# Nanobody substitutions against a bacterial UDP-N-acetylglucosamine-peptide N-acetylglucosaminyltransferase

Target sequence: MILDVISLSRSLVDDAWNNPEKWEANFASAQALLSKALVESPGNVLALTCLGAVLSDQGKHKEAASVLKRAVELGSTDRNTFFNLGVATMNFGSRAKAMSAFRGAEGLQASPLSWPAYFDAQAH

Starting nanobody, numbered sequentially along the chain: EVQLVESGGGLVQAGGSLRLFCAASGFDVEFFLMAWLRQAPGKRREWVALISPAGGTRYADSVKDRFTISRDNAKNTVSLQMNSLKPEDTAIYFCARRSGFKFKLWGQGTQVTVSS

Co-folded model of the target and the binder:
């Protein structure tokens, strides 16, 4: 189920941030799980938002921005969708577009099931 | 272009404190994963502390509860407060911006020497 995939991916990310030697393997596994889930549910905004964070943490900022723009186009109201898009876009040097994405996050609440790029267990 | 300038290093007695500063130009520290790393003589460079765009922090086990990373977005600086310093904390300290799984270092670093 997609919520199980989100939960497992979150655990891999959290474990990686607590165990730096696992960073590459855990983020690769999380990307694979989320990508597979999106083959079966291509328009799932929650999975797109989380995949965007996982891609950003790996330095794959263009790919992250692409999946996050898709989540925005699908009508996401999750603060993390816009925050993660801002982070990914800032890494291209396109400050104006990144700031537009960050402004889109204003007034929104974060989904309890998604997370921000560079995972922060205390951020919501 | 991108530049990071570390400062605040010096000689300090064991048990003492020191605060390091990293001034950034060419980008806003607020929107990137920023880090302090250190390199002791004859040893590999190791990360010490991280601060994320969302404000979350992480520390290496060797410095946890003694060091605090923080950020001042208005001044575009990242700081490292180092308390209860030990001789093994002696190193050159570098500020860095994370890119993927690598840290990019643009400054010369600042020397911290802890005497017993």
């Amino acid at each position: 189920m997609i919520l199980d995939v989100i939960s497992l991916s979150r655990s891999l990310v959290d474990d990686a941030w607590n165990n730096p030697e696992k960073w590459e393997a855990n983020f690769a596994s999380a990307q694979a799980l989320l990508s597979k889930a999106l083959v079966e549910s291509p328009g799932n905004v929650l999975a797109l938002t989380c995949l965007g964070a996982v891609l950003s943490d790996q330095g794959k900022h263009k790919e992250a921005a692409s999946v996050l723009k898709r989540a925005v186009e699908l009508g996401s109201t999750d603060r993390n969708t816009f925050f993660n898009l801002g982070v990914a876009t800032m890494n291209f040097g396109s400050r104006a577009k990144a700031m537009s994405a960050f402004r889109g996050a204003e007034g929104l609440q974060a989904s309890p099931l998604s997370w921000p790029a560079y995972f922060d267990a205390q951020a919501h | 272009e991108v530049q990071l300038v570390e400062s605040g290093g010096g000689l300090v007695q064991a048990g003492g404190s020191l605060r390091l500063f990293c001034a950034a130009s060419g980008f806003d520290v607020e929107f990137f994963l920023m880090a302090w790393l250190r390199q002791a003589p004859g040893k590999r460079r190791e990360w010490v502390a991280l601060i994320s765009p969302a404000g979350g922090t992480r520390y290496a086990d060797s410095v946890k509860d003694r060091f605090t990373i923080s950020r001042d977005n208005a001044k575009n600086t990242v700081s490292l407060q180092m308390n209860s310093l030990k001789p093994e904390d002696t190193a050159i300290y570098f500020c860095a911006r994370r890119s993927g799984f690598k840290f990019k270092l643009w400054g010369q670093g600042t020397q911290v020497t802890v005497s017993s």

All structures and outcomes are computed, with each verdict resting on a predicted interface score rather than an experiment.

## Variant 1: G100T + F101W

With G100T + F101W, the modelled interface deteriorates sharply from the starting design, which remains the current lead. In the binder's CDR3, G100 grazes target D57, Q58 and G59, while F101 rests against target W23, E24, F27 and Q58. The variant cannot be placed reliably. Both substitutions add bulk, so either could crowd this site.

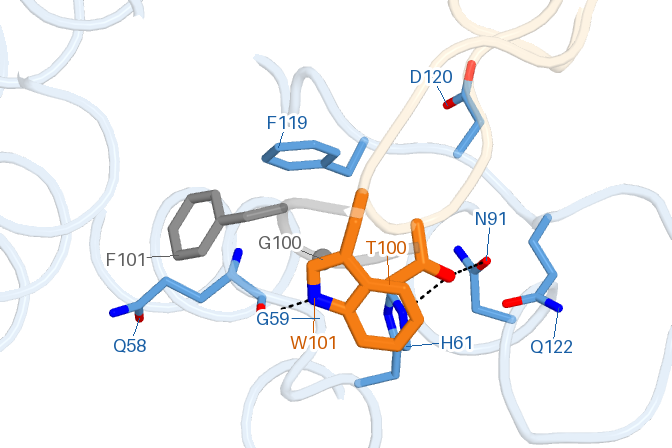
G100T + F101W near target Q58, G59 and H61, with old side chains gray, new ones orange and target residues blue. The close-ups each come from a single predicted structure, whose polar contacts are dashed; only those that persist from model to model count as bonds in the text.

## Variant 2: F32Y + R58Q

F32Y + R58Q is far inferior by the score and is dropped. Binder F32 in CDR1 lies against target M90 and N91, and binder R58 in CDR2 against target W17. Tyrosine adds a hydroxyl to accommodate, while glutamine gives up reach and charge. Without a dependable pose, the two effects cannot be separated.

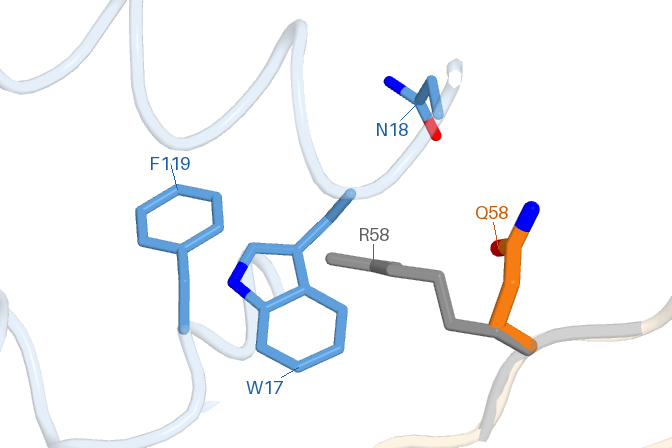
R58Q overlaid on the lead's pose, beside target W17, N18 and F119.

## Variant 3: F32Y + G100S

Under F32Y + G100S, the modelled interface deteriorates greatly, and the lead stands. No clear binding mode emerges. The hydroxyl may fit poorly beside target M90 and N91, or serine may deprive CDR3 of the room and flexibility that glycine allows near target Q58.

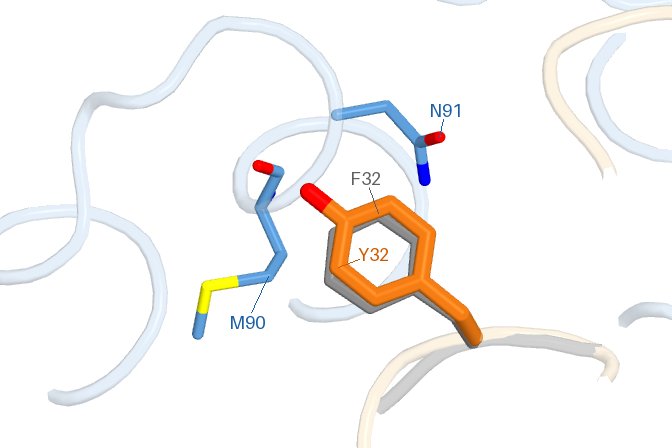
F32Y on the lead's pose, next to target M90 and N91.

## Variant 4: F31I + R98L

F31I + R98L scores as far inferior and is set aside. In the lead, binder F31 in CDR1 covers a hydrophobic patch of target M90, M99 and F102, and binder R98 in CDR3 leans on target W23. Branched isoleucine may cover the patch less well than a ring, but the pose is uncertain and leucine could also contribute.

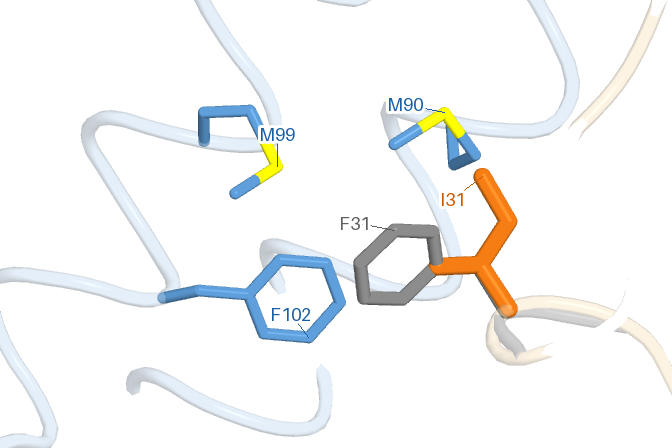
F31I superimposed on the lead's pose, among target M90, M99 and F102.

## Variant 5: L33I + A54W

The modelled interface deteriorates heavily with L33I + A54W, leaving the lead unchanged. Binder L33 in CDR1 meets target W17 and Y118, and binder A54 in CDR2 tucks against target F83 and P116. The variant finds no convincing placement. Tryptophan may be too large here, or isoleucine's branch near the backbone may fit badly.

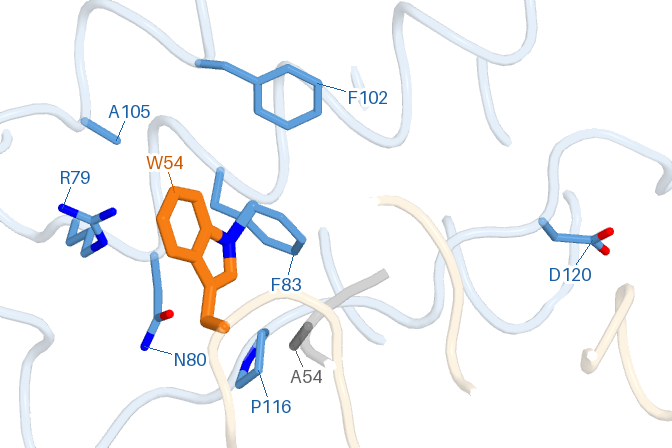
A54W with target F83, F102 and P116.

## Variant 6: L33V + R98V

L33V + R98V is inferior by the score and is not kept. Binder V33 retains target Y118 but trades W17 for F119. Where binder R98 lay against target W23, V98 only brushes W23, D120 and A121.

The pose shifts, perhaps to accommodate the shorter side chains. Binder F101 gains target D57 and F119, but binder F32 loses target M90 and N91, and binder P53 loses target Y118.

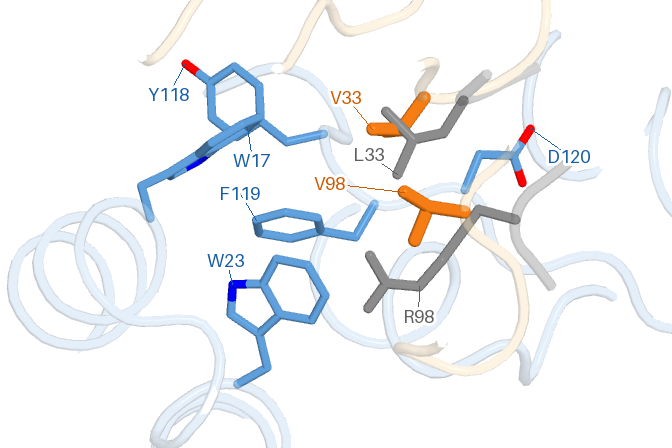
L33V + R98V near target W17, W23, Y118 and F119.

## Variant 7: S52R + F101Y

S52R + F101Y is far inferior by the score, so the lead holds. Binder S52 in CDR2 skims target Y118 and D120, where a long arginine may lack room. Tyrosine adds a polar tip to the binder ring lying against target W23 and F27. No trustworthy pose shows which matters.

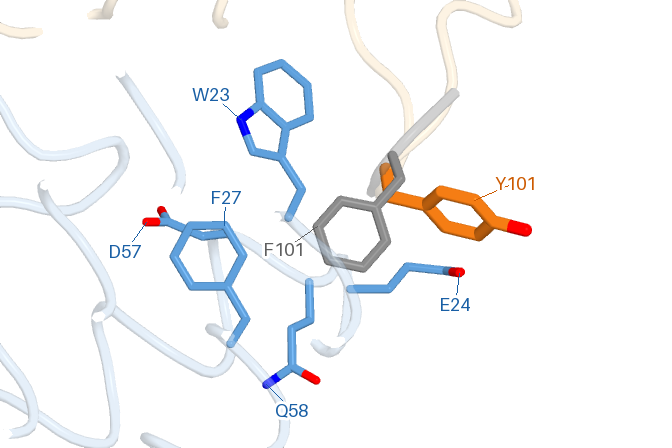
F101Y laid onto the lead's pose, beside target W23, E24, F27 and Q58.

## Variant 8: F32E + G100T

With F32E + G100T, the modelled interface deteriorates steeply, and neither substitution is retained. Glutamate puts a charge where the binder's ring met target M90 and N91, and burying a charge is usually costly. Threonine also replaces the CDR3 glycine, however, and the unreliable pose leaves the cause open.

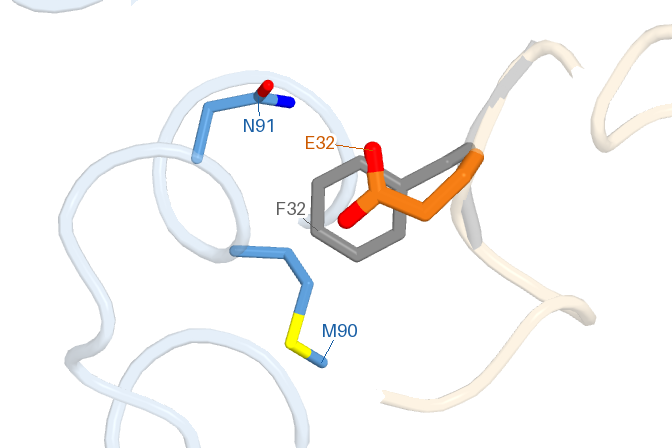
F32E on the lead's pose, facing target M90 and N91.

## Variant 9: G55R + G100H

By the score, G55R + G100H is far inferior and is discarded. Both binder glycines make only glancing contact, G55 in CDR2 with target D120 and G100 with target D57, Q58 and G59. Arginine could in principle pair with D120, but no credible complex results. Either loop may need glycine's small size or backbone freedom.

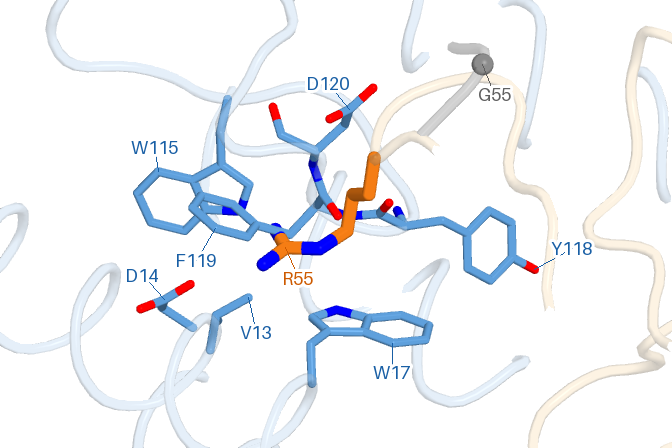
G55R overlaid on the lead's pose, near target W17, Y118 and D120.

## Variant 10: F31L + F101W

F31L + F101W makes the modelled interface deteriorate severely, and the lead stays. Leucine remains hydrophobic but offers no flat face to target M90, M99 and F102, while tryptophan enlarges the ring beside target F27 and Q58. The placement is uncertain, and either change of shape could be responsible.

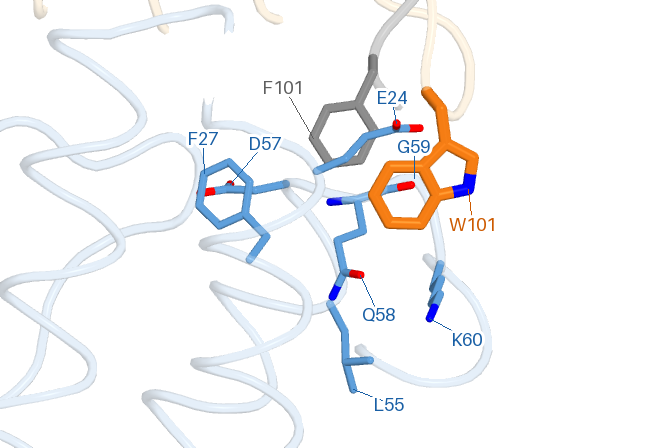
F101W on the lead's pose, among target E24, F27, D57 and Q58.

## Variant 11: F31V + F101M

The score rates F31V + F101M far inferior, so it is dropped. The binder gives up its rings at both the target's M90 patch and its W23 site, and has no settled pose. Valine is the third aliphatic replacement for binder F31 to fare badly, suggesting a preference for a ring, though none is tested alone.

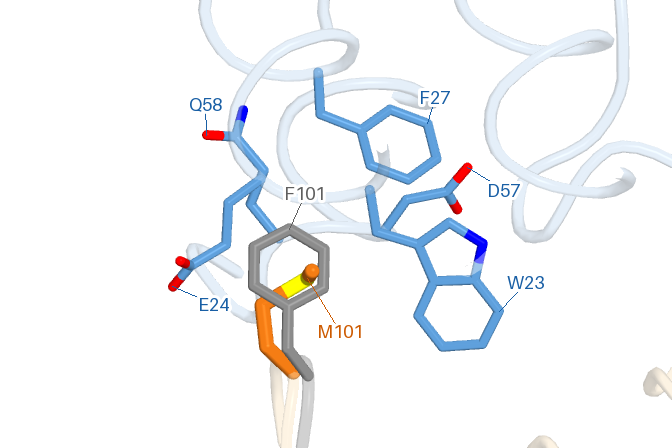
F101M superimposed on the lead's pose, beside target W23, F27 and Q58.

## Variant 12: G100P + F101W

The modelled interface deteriorates greatly under G100P + F101W, and the starting design remains the lead. Proline constrains the binder's backbone beside target D57, Q58 and G59, and tryptophan adds bulk next door. Either might disturb CDR3, but the model gives no reliable contacts to check.

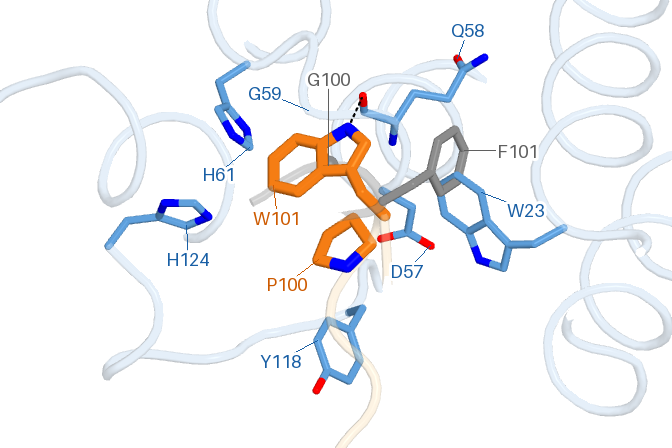
G100P + F101W near target W23, D57, Q58 and G59.

## Variant 13: L33A + G56V

L33A + G56V is far inferior by the score and does not replace the lead. Alanine shortens the binder side chain that reaches target W17 and Y118. Binder G56 in CDR2 hydrogen-bonds through its backbone to target D120, an arrangement valine could distort. The pose is too uncertain to tell these effects apart.

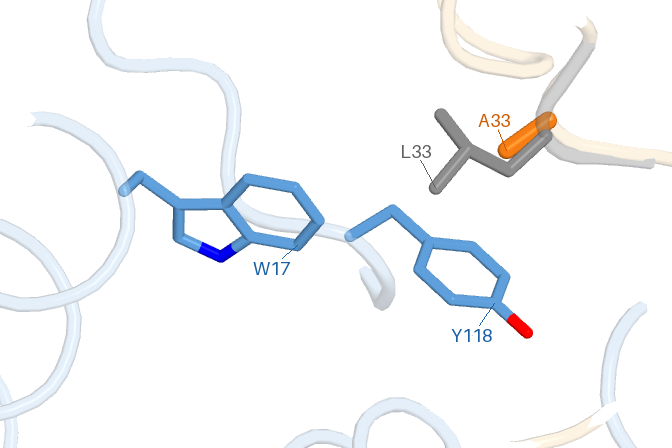
L33A laid onto the lead's pose, with target W17 and Y118.

## Variant 14: F31Y + L33P

With F31Y + L33P, the modelled interface improves, and this variant becomes the current lead. Binder Y31 keeps a ring against target M90, M99 and F102. Binder P33 holds target Y118 but lets go of W17.

Elsewhere, binder S52 closes onto target Y118, the binder's G100 backbone hydrogen-bonds to that same tyrosine, and binder F101 gains target D57. A compact residue at 33 may let the loops settle around Y118, although neither substitution can be credited alone.

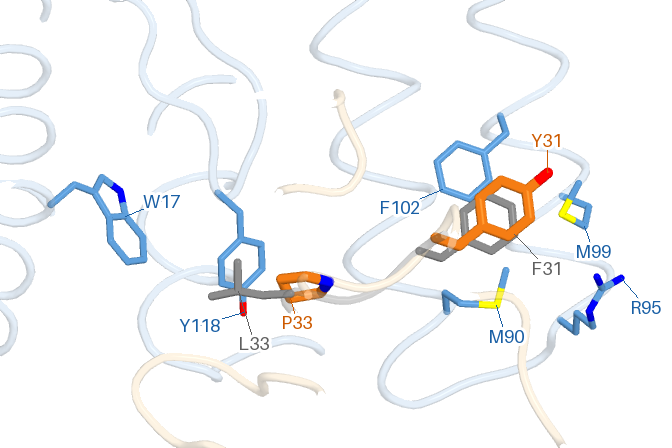
F31Y + L33P with target W17, M90, M99, F102 and Y118.

## Variant 15: R98M + F101P

R98M + F101P is superior by the score and takes over as lead, with Y31 and P33 retained. Binder R98 lies against target W17 and Y118 in the previous lead, whereas M98 meets W17 and W23. A flexible, uncharged methionine plausibly suits these tryptophans. Binder P101 keeps target W23 and Q58 but loses E24, F27 and D57, so its contacts do not explain the gain.

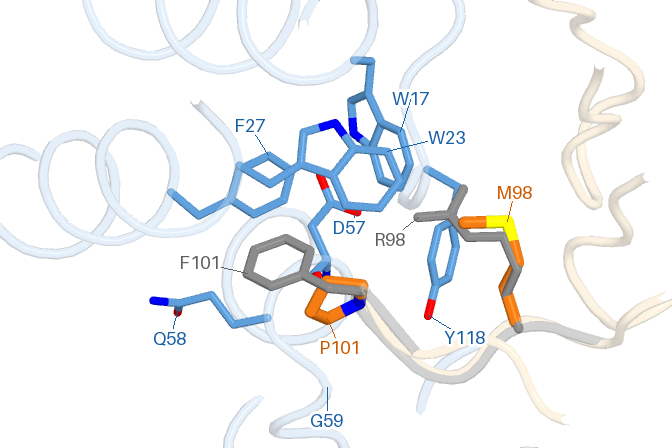
R98M + F101P among target W17, W23, F27 and Q58.

## Variant 16: P33A + P101F

Under P33A + P101F, the modelled interface improves, giving a new lead. Binder A33 touches target Y118 as proline did. The restored F101 keeps target W23 and Q58, regains E24 and F27, and reaches W17. That broader coverage may account for the gain, though alanine could contribute. Alanine's success here points toward G56V as the problem in variant 13, albeit in a different background.

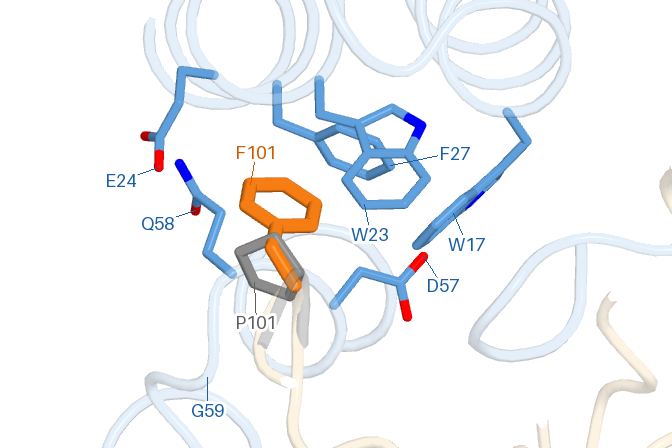
P101F beside target W17, W23, E24, F27 and Q58.

## The resulting design: F31Y + L33A + R98M

Variant 16 is the best overall, far superior to the start by the score, and its interface is predicted with confidence.

Final sequence: EVQLVESGGGLVQAGGSLRLFCAASGFDVEYFAMAWLRQAPGKRREWVALISPAGGTRYADSVKDRFTISRDNAKNTVSLQMNSLKPEDTAIYFCARMSGFKFKLWGQGTQVTVSS

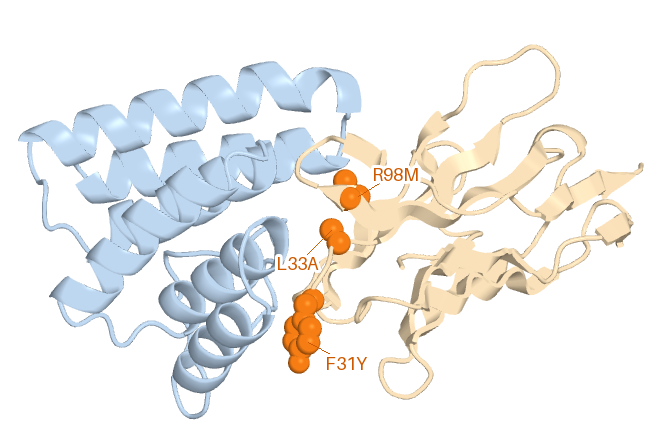
The whole final complex, with the target pale blue, the binder pale orange and the side chains of F31Y + L33A + R98M as orange spheres.

## What this target wants from a binder

The predictions favor close hydrophobic packing at two sites. On one side, aromatic binder residues 31 and 32 cover target M90, N91, M99 and F102, with binder P53 and A54 against target F83. On the other, binder M98 and F101 meet target W17, and F101 extends across W23, E24, F27 and Q58. Binder L50 adds to the packing at target W17, and binder F103 at W23. A compact alanine or proline at binder position 33 suits target Y118.

Polar contacts complete the final model. Binder D28 and R58 form salt bridges with target R95 and D14, respectively. Hydrogen bonds join binder R58 to target N18, binder S99 to target H61, and the binder's G56 and G100 backbones to target D120 and Y118.

The predictions favor keeping the binder's glycines at 55, 56 and 100, small residues at 52 and 54, and arginine at 58. They disfavor variants with aliphatic residues at 31, tyrosine or glutamate at 32, isoleucine or valine at 33, leucine or valine at 98, and tryptophan, tyrosine or methionine at 101. Every substitution is tested with a partner, so each of these preferences remains an inference.